# Design review: a minibinder against CheB

The target is the chemotaxis protein CheB from Cyanophyceae.

Target sequence: MPDEEIRPDPVEMNRSMLKNYDMPGKRTVLICPECGGPLWEIRRHNLISFQCHVGHTLSLESFLEEQAEEIELSLWKTLRTLKDRAEIFRQIAAERSQQDDSVAAQQLEMQAENALRRAELLRHALQVGELKPDPESLAPDQTPDLD

Starting binder: WDRFARKLVAILDALERNDNDDNADFDRALRTIARRILRAYARLRRGGGGGRDTVDDLIELTRLQRELVRILIEPPS

Folding the sequences together gives this model.
């Protein structure tokens, strides 16, 4: 909204104040990765960028890179979760075998194997085409692989 | 994103080599999600970052990311 009280105040009306004072873009449902607020789509010179209401600005390329990093981190955490679940399934299976419930034990072992299959798929994919990060510091799972 | 796309292709290749009847519903769901992610990314690359379809594709990628994590942890029965 342009300023309805536009007074000819030369100091306040300099041209550098007019460049990006308003949010001239279109509001989106996308979320700023820095602050969690909504992002506004801004077009300049046939380029698209995003800005939140506190001033964080992202190019499309920067937004995609942030998203890709977030996805990869989530998948590394998922890998750890799958291995943890498989261990839990096997512990419960051992308890059910001790209780002579061999059907439940067998089903839980199968669930463990299926979780480990998914973990191996994910591990293989995460390592393809990437310079490996330091496996000691960043890898969510340091145990030997189920392969 | 090119690195991540290669990881999704690796998943699709592994599913084709893995002939597992017991996980057919999971394999189908994973293949569908991976292909949708790759198609949305290809549209973003082709579009050059302009237009309204760009925001829709970014929203779809975010939703598909969450769905990918969900089916890996809790596969369809």
């Amino acid at each position: 909204m342009p300023d309805e009280e536009i007074r000819p105040d030369p100091v306040e009306m300099n041209r550098s104040m007019l460049k990006n004072y308003d949010m001239p873009g279109k509001r989106t449902v996308l979320i700023c990765p820095e602050c969690g607020g909504p992002l506004w789509e801004i077009r300049r010179h046939n380029l698209i960028s995003f800005q939140c209401h506190v001033g964080h600005t992202l190019s499309l390329e920067s937004f995609l890179e942030e998203q890709a990093e977030e996805i990869e981190l989530s998948l590394w955490k998922t890998l750890r979760t799958l291995k943890d679940r498989a261990e839990i399934f096997r512990q419960i299976a051992a308890e059910r075998s001790q209780q002579d419930d061999s059907v439940a034990a067998q089903q839980l072992e199968m669930q463990a194997e299926n979780a480990l299959r998914r973990a191996e798929l994910l591990r293989h994919a995460l390592q393809v085409g990437e310079l490996k990060p330091d496996p000691e510091s960043l890898a969510p799972d340091q145990t030997p692989d189920l392969d | 994103w090119d690195r991540f796309a290669r990881k999704l292709v690796a998943i699709l290749d592994a599913l084709e080599r893995n002939d597992n009847d017991d996980n057919a519903d999971f394999d189908r769901a994973l293949r569908t999600i991976a292909r949708r992610i790759l198609r949305a990314y290809a549209r973003l690359r082709r579009g050059g970052g302009g237009g309204r379809d760009t925001v829709d594709d970014l929203i779809e990628l975010t939703r598909l990311q969450r769905e990918l994590v969900r089916i890996l942890i809790e596969p369809p029965s």

None of these binders has been made or assayed; all structures and binding effects are predictions.

## Round 1: L58->N/I73->H

The L58->N/I73->H form is predicted to perform far worse than its parent, the starting binder. In the parent, L58 on helix 3 sits among target L30, F50, L60, F63 and L64, while I73 meets target T78, T81 and R85. The variant has no reliable bound structure. Burying a polar amide in that hydrophobic pocket is a likely cost, though the two replacements are not separated.

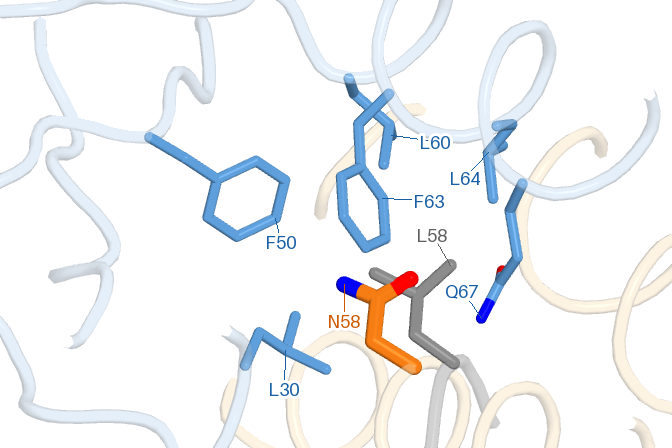
L58->N, with the old side chain gray, the new one orange, and target residues including L30, F50 and F63 blue. Dashes in these pictures mark polar contacts in a single prediction; the description keeps to bonds found in a majority of the models.

## Round 2: K7->V/A14->W/G49->M/Q65->I

With these replacements, predicted affinity is roughly preserved, and the parent stays. On helix 1, V7 gives up the lysine's salt bridges to target E72 and E130, while W14 reaches target R117 and L121. Loop residue M49 gains target I48, L60 and E61, and I65 still meets target I71, but binder L58 loses part of its pocket. Gains and losses may cancel.

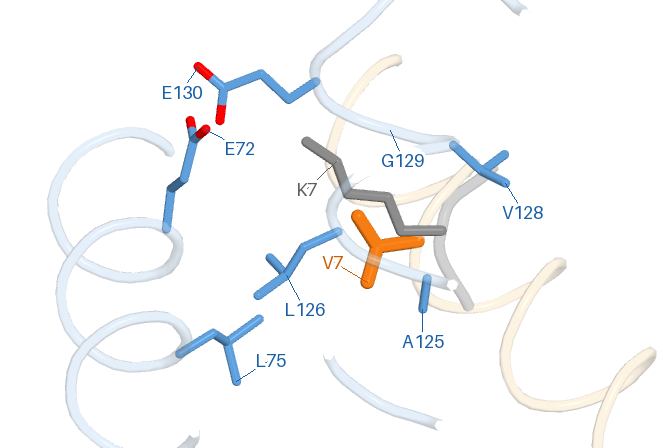
K7->V beside target E72, A125, L126 and E130.

## Round 3: I11->L/V55->T

This pair is a predicted improvement and is carried forward. L11 on helix 1 keeps target A125 and adds L121, suggesting that leucine's shape suits this nonpolar patch. T55 on helix 3 keeps target T28 but trades L30 and F50 for a hydrogen bond to target E41, which valine's side chain cannot make. Either replacement could supply the gain.

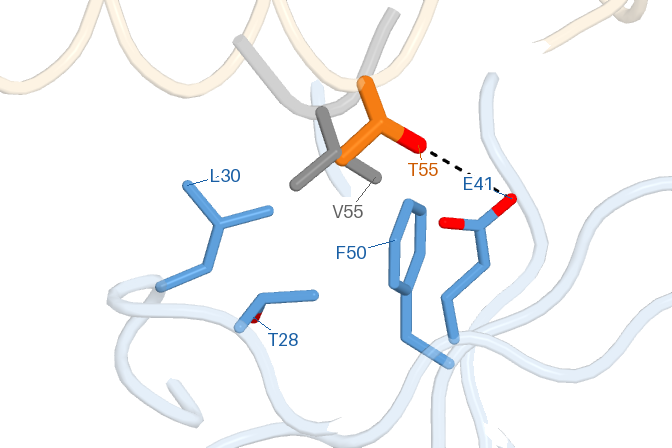
V55->T among target T28, L30, E41 and F50.

## Round 4: N23->M

N23->M makes for a better predicted binder and joins the parent. The loop asparagine lies against target R117 alone, whereas methionine spans R117 and R118. Its flexible, nonpolar chain probably suits the aliphatic stems of these arginines. Nearby, binder D22 takes over from D27 in a salt bridge to target R117, and binder L15 gains target L121.

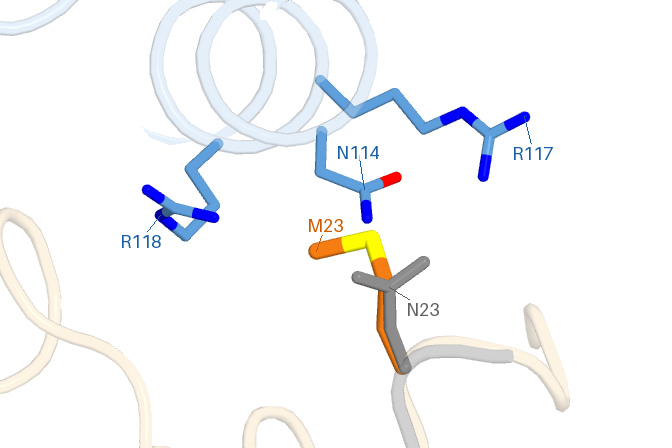
N23->M with target N114, R117 and R118.

## Round 5: F4->L/L11->E/N20->F/V69->A

Predicted affinity for this set is sharply down, and no dependable complex emerges. In the parent, F4 covers target I71, E72 and L75, and L11 covers target L121 and A125; binder N20 and V69 make only glancing contact. A carboxylate at the nonpolar position 11 and the loss of the ring at position 4 are both plausible causes.

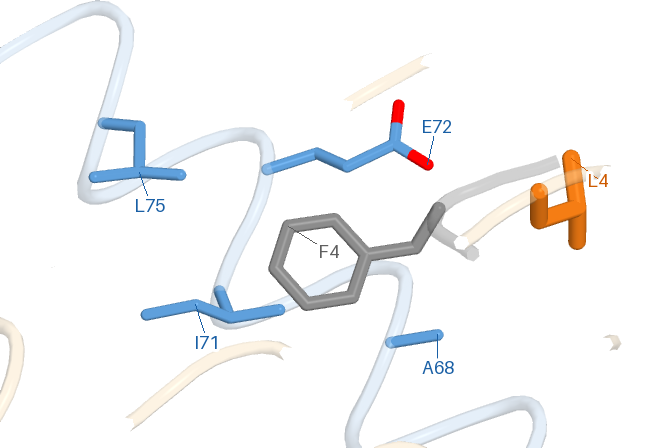
F4->L, with the variant laid onto the parent's pose, near target I71, E72 and L75.

## Round 6: I73->L

With I73->L, the binder is expected to be about as tight as the parent, which is retained. Leucine keeps target T78 and T81, and the contact with target R85 becomes a backbone hydrogen bond. This end of helix 3 appears to accept either aliphatic shape.

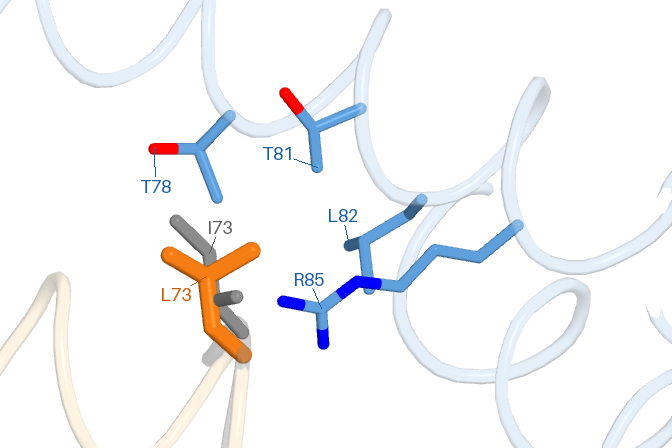
I73->L beside target T78, T81, L82 and R85.

## Round 7: R3->I/F4->L/A10->K/G48->R

This form performs worse than the parent in the prediction, and its pose shifts. L4 keeps target I71 and gains A68 but loses E72 and L75, so it may cover this helix less well than phenylalanine. K10 lies along target H124, A125 and V128, I3 only grazes target V128, and R48 finds no lasting partner.

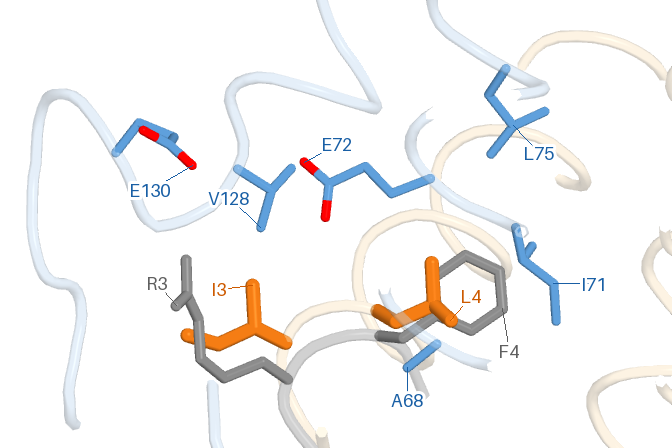
F4->L/R3->I with target A68, I71, E72, L75 and V128.

## Round 8: L11->M/L68->F/L72->A/P75->A

Where these replacements are made, modelled affinity falls steeply. The binder shifts, with M11 leaving target L121 and A125 for L75 and L122, and F68 adding target I71. A72 keeps target T78 but loses L122 and the backbone hydrogen bond to R118; A75 also loses target R118. Shrinking these two side chains plausibly loosens the binder's C-terminal end.

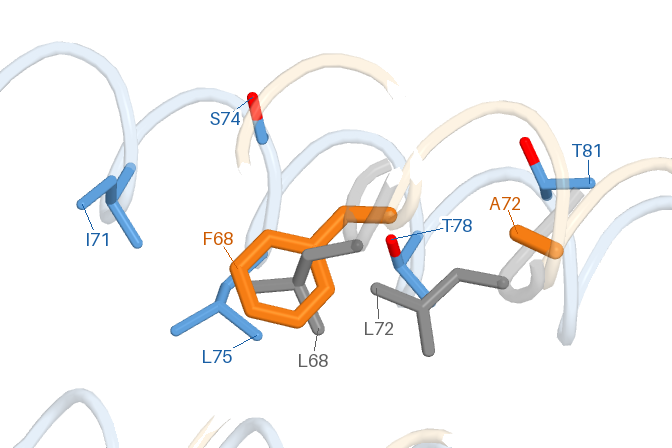
L72->A/L68->F, with the parent laid onto the new pose, near target I71, L75 and T78.

## Round 9: K7->R/L11->I/Q65->L/I73->V

The prediction for this set is a large impairment, with no trustworthy placement on the target. The parent's K7 pairs with target E72 and E130 and hydrogen-bonds to the backbone of target L126, an arrangement that arginine may not reproduce. Position 11 reverts to its starting residue, L65 removes an amide beside target Q67, and V73 shortens a side chain facing target T78 and T81. Their individual costs are unknown.

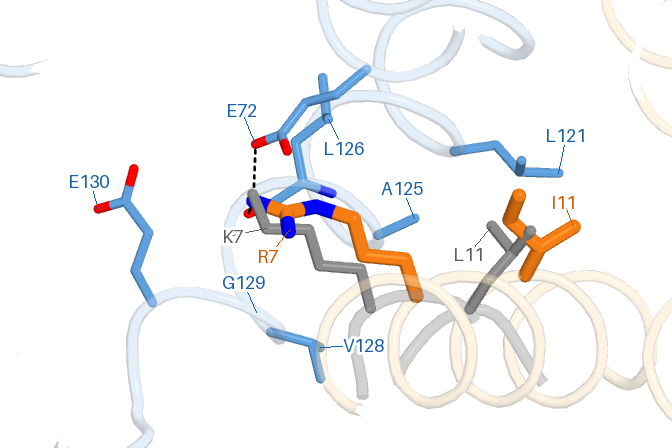
K7->R/L11->I with target E72, L121, A125, L126 and E130.

## Round 10: R6->Y/M23->L

R6->Y/M23->L makes for a far worse binder, as computed. L23 loses target R118 and only brushes R117, while Y6 loses the arginine's marginal contact with target V128. Methionine's reach may matter more than hydrophobicity alone, although Y6 could share the blame.

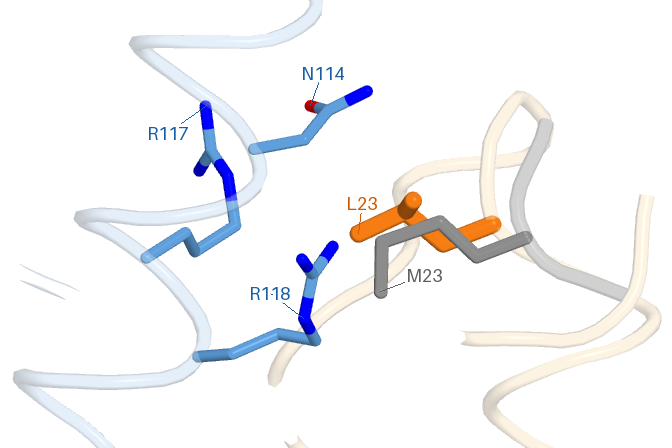
M23->L beside target N114, R117 and R118.

## Round 11: Q65->G

For Q65->G, predicted affinity is down. Glutamine rests against target Q67 and I71, whereas glycine scarcely reaches I71 and may also destabilize helix 3. Isoleucine keeps the target I71 contact in the neutral round 2, so side-chain bulk may count for more here than the amide.

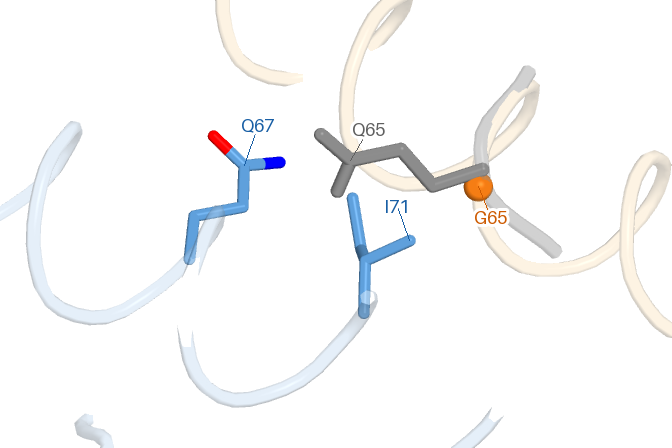
Q65->G facing target Q67 and I71.

## Round 12: L30->F

With binder L30->F, the design is expected to bind far more loosely than the parent. This helix 2 leucine only skims target L121, and phenylalanine has no stable target contact, so direct contacts do not explain the loss. The ring may disturb the binder's own packing, since binder W1, D22 and Q65 all lose interactions.

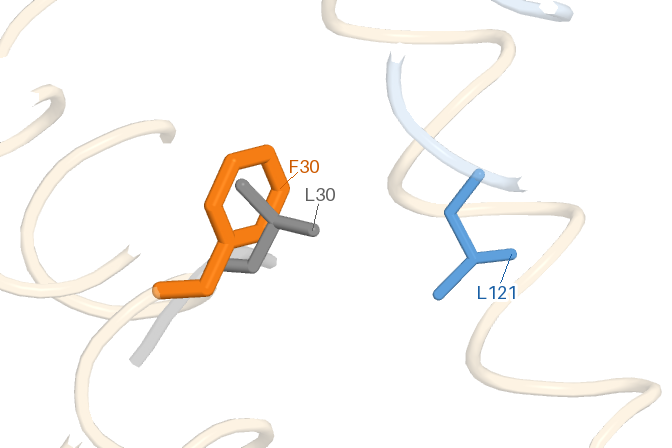
Binder L30->F near target L121.

## Round 13: L58->M/E74->M

The L58->M/E74->M form is modelled to perform far worse than the parent. M58 stays in the hydrophobic pocket but loses target L64, and uncharged M74 forfeits the salt bridge to target R85. A poorer pocket fit, the missing charge pair or both could be responsible.

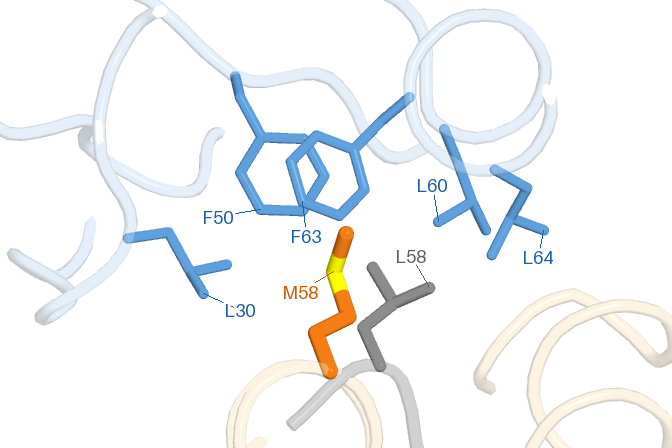
L58->M among target L30, F50, L60, F63 and L64.

## Round 14: D22->N/L68->I/L72->Y/I73->Y

With this set, predicted affinity drops. N22 exchanges a salt bridge to target R117 for a hydrogen bond to target N114, and I68 adds target S74. Y72 meets target T78 and T81 but loses L122 and R118, while Y73 holds only a backbone hydrogen bond to target R85. The pose shifts, perhaps to accommodate the two rings.

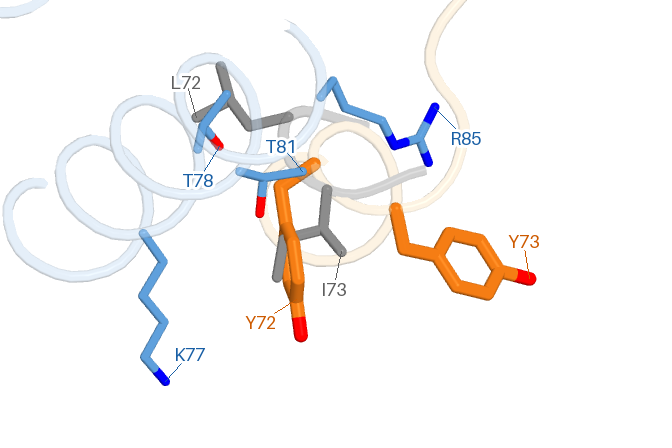
L72->Y/I73->Y, with the parent laid onto the new pose, near target T78, T81 and R85.

## Round 15: N20->M/G49->L/L61->M/I71->A

These replacements are a predicted impairment. M20 gains target L121, but binder L15 loses it. L49 lacks the glycine's backbone-to-backbone hydrogen bond with target I48, and binder positions 61 and 71 are marginal contacts to begin with. The lost bond may matter, though it does not require glycine: M49 makes it in round 2.

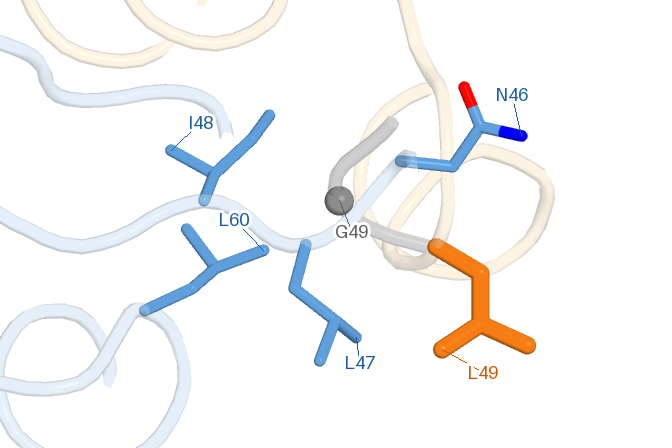
G49->L beside target N46, L47 and I48.

## Round 16: L8->I/D19->P/R52->P/T54->A

This set makes for a better predicted binder and is kept. The contacts offer little explanation. I8 and P19 have no steady target partner, P52 loses a backbone hydrogen bond to target R43, and A54 retreats from target I48 and L60, although binder N20 gains target R117. The prolines may stiffen their loops in a useful shape, but no variant isolates them.

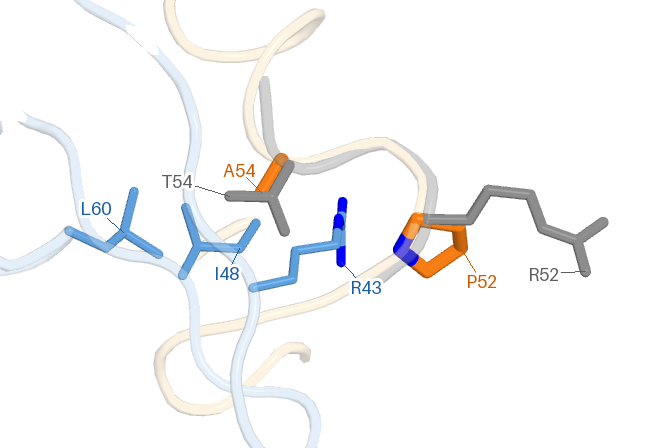
T54->A/R52->P with target R43, I48 and L60.

## The resulting design

The best design comes from round 16 and carries L8->I/I11->L/D19->P/N23->M/R52->P/T54->A/V55->T. It is predicted to bind far better than the starting binder, with a confidently modelled interface.

Final binder: WDRFARKIVALLDALERNPNDDMADFDRALRTIARRILRAYARLRRGGGGGPDATDDLIELTRLQRELVRILIEPPS

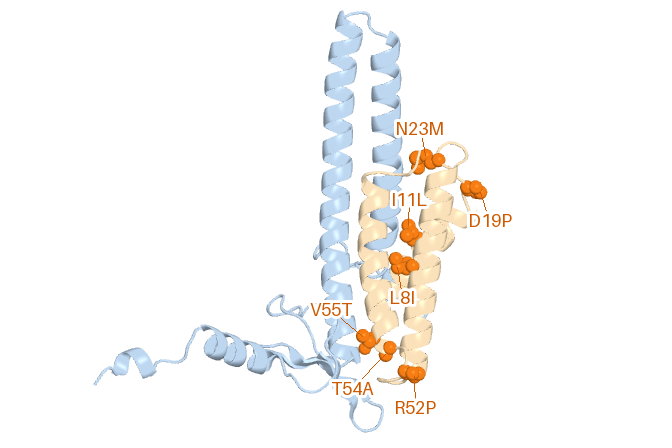
The whole final complex, with the target pale blue, the binder pale orange and side chains that differ from the start as orange spheres.

## What this target wants

The predictions favor closely fitted hydrophobic side chains on binder helices 1 and 3. Binder F4 covers target I71 and L75, L11 meets target L121 and A125, L58 fills the pocket around target F50, and L72 spans target T78 and L122. Position 73 accepts isoleucine or leucine. Single replacements give the clearest support for methionine at 23, against target R117 and R118, and for keeping a side chain at 65.

Polar contacts border this surface in the favored design: binder K7 with target E72 and E130, binder T55 with target E41, binder T62 with target Q67, and binder E74 with target R85. None is tested in isolation.

The predictions disfavor glycine at binder position 65 and phenylalanine at 30. Combined replacements also argue, less directly, against polar residues at 11 and 58, leucine at 4 or 23, alanine at 72, tyrosines at 72 and 73, and removing the charge at 74.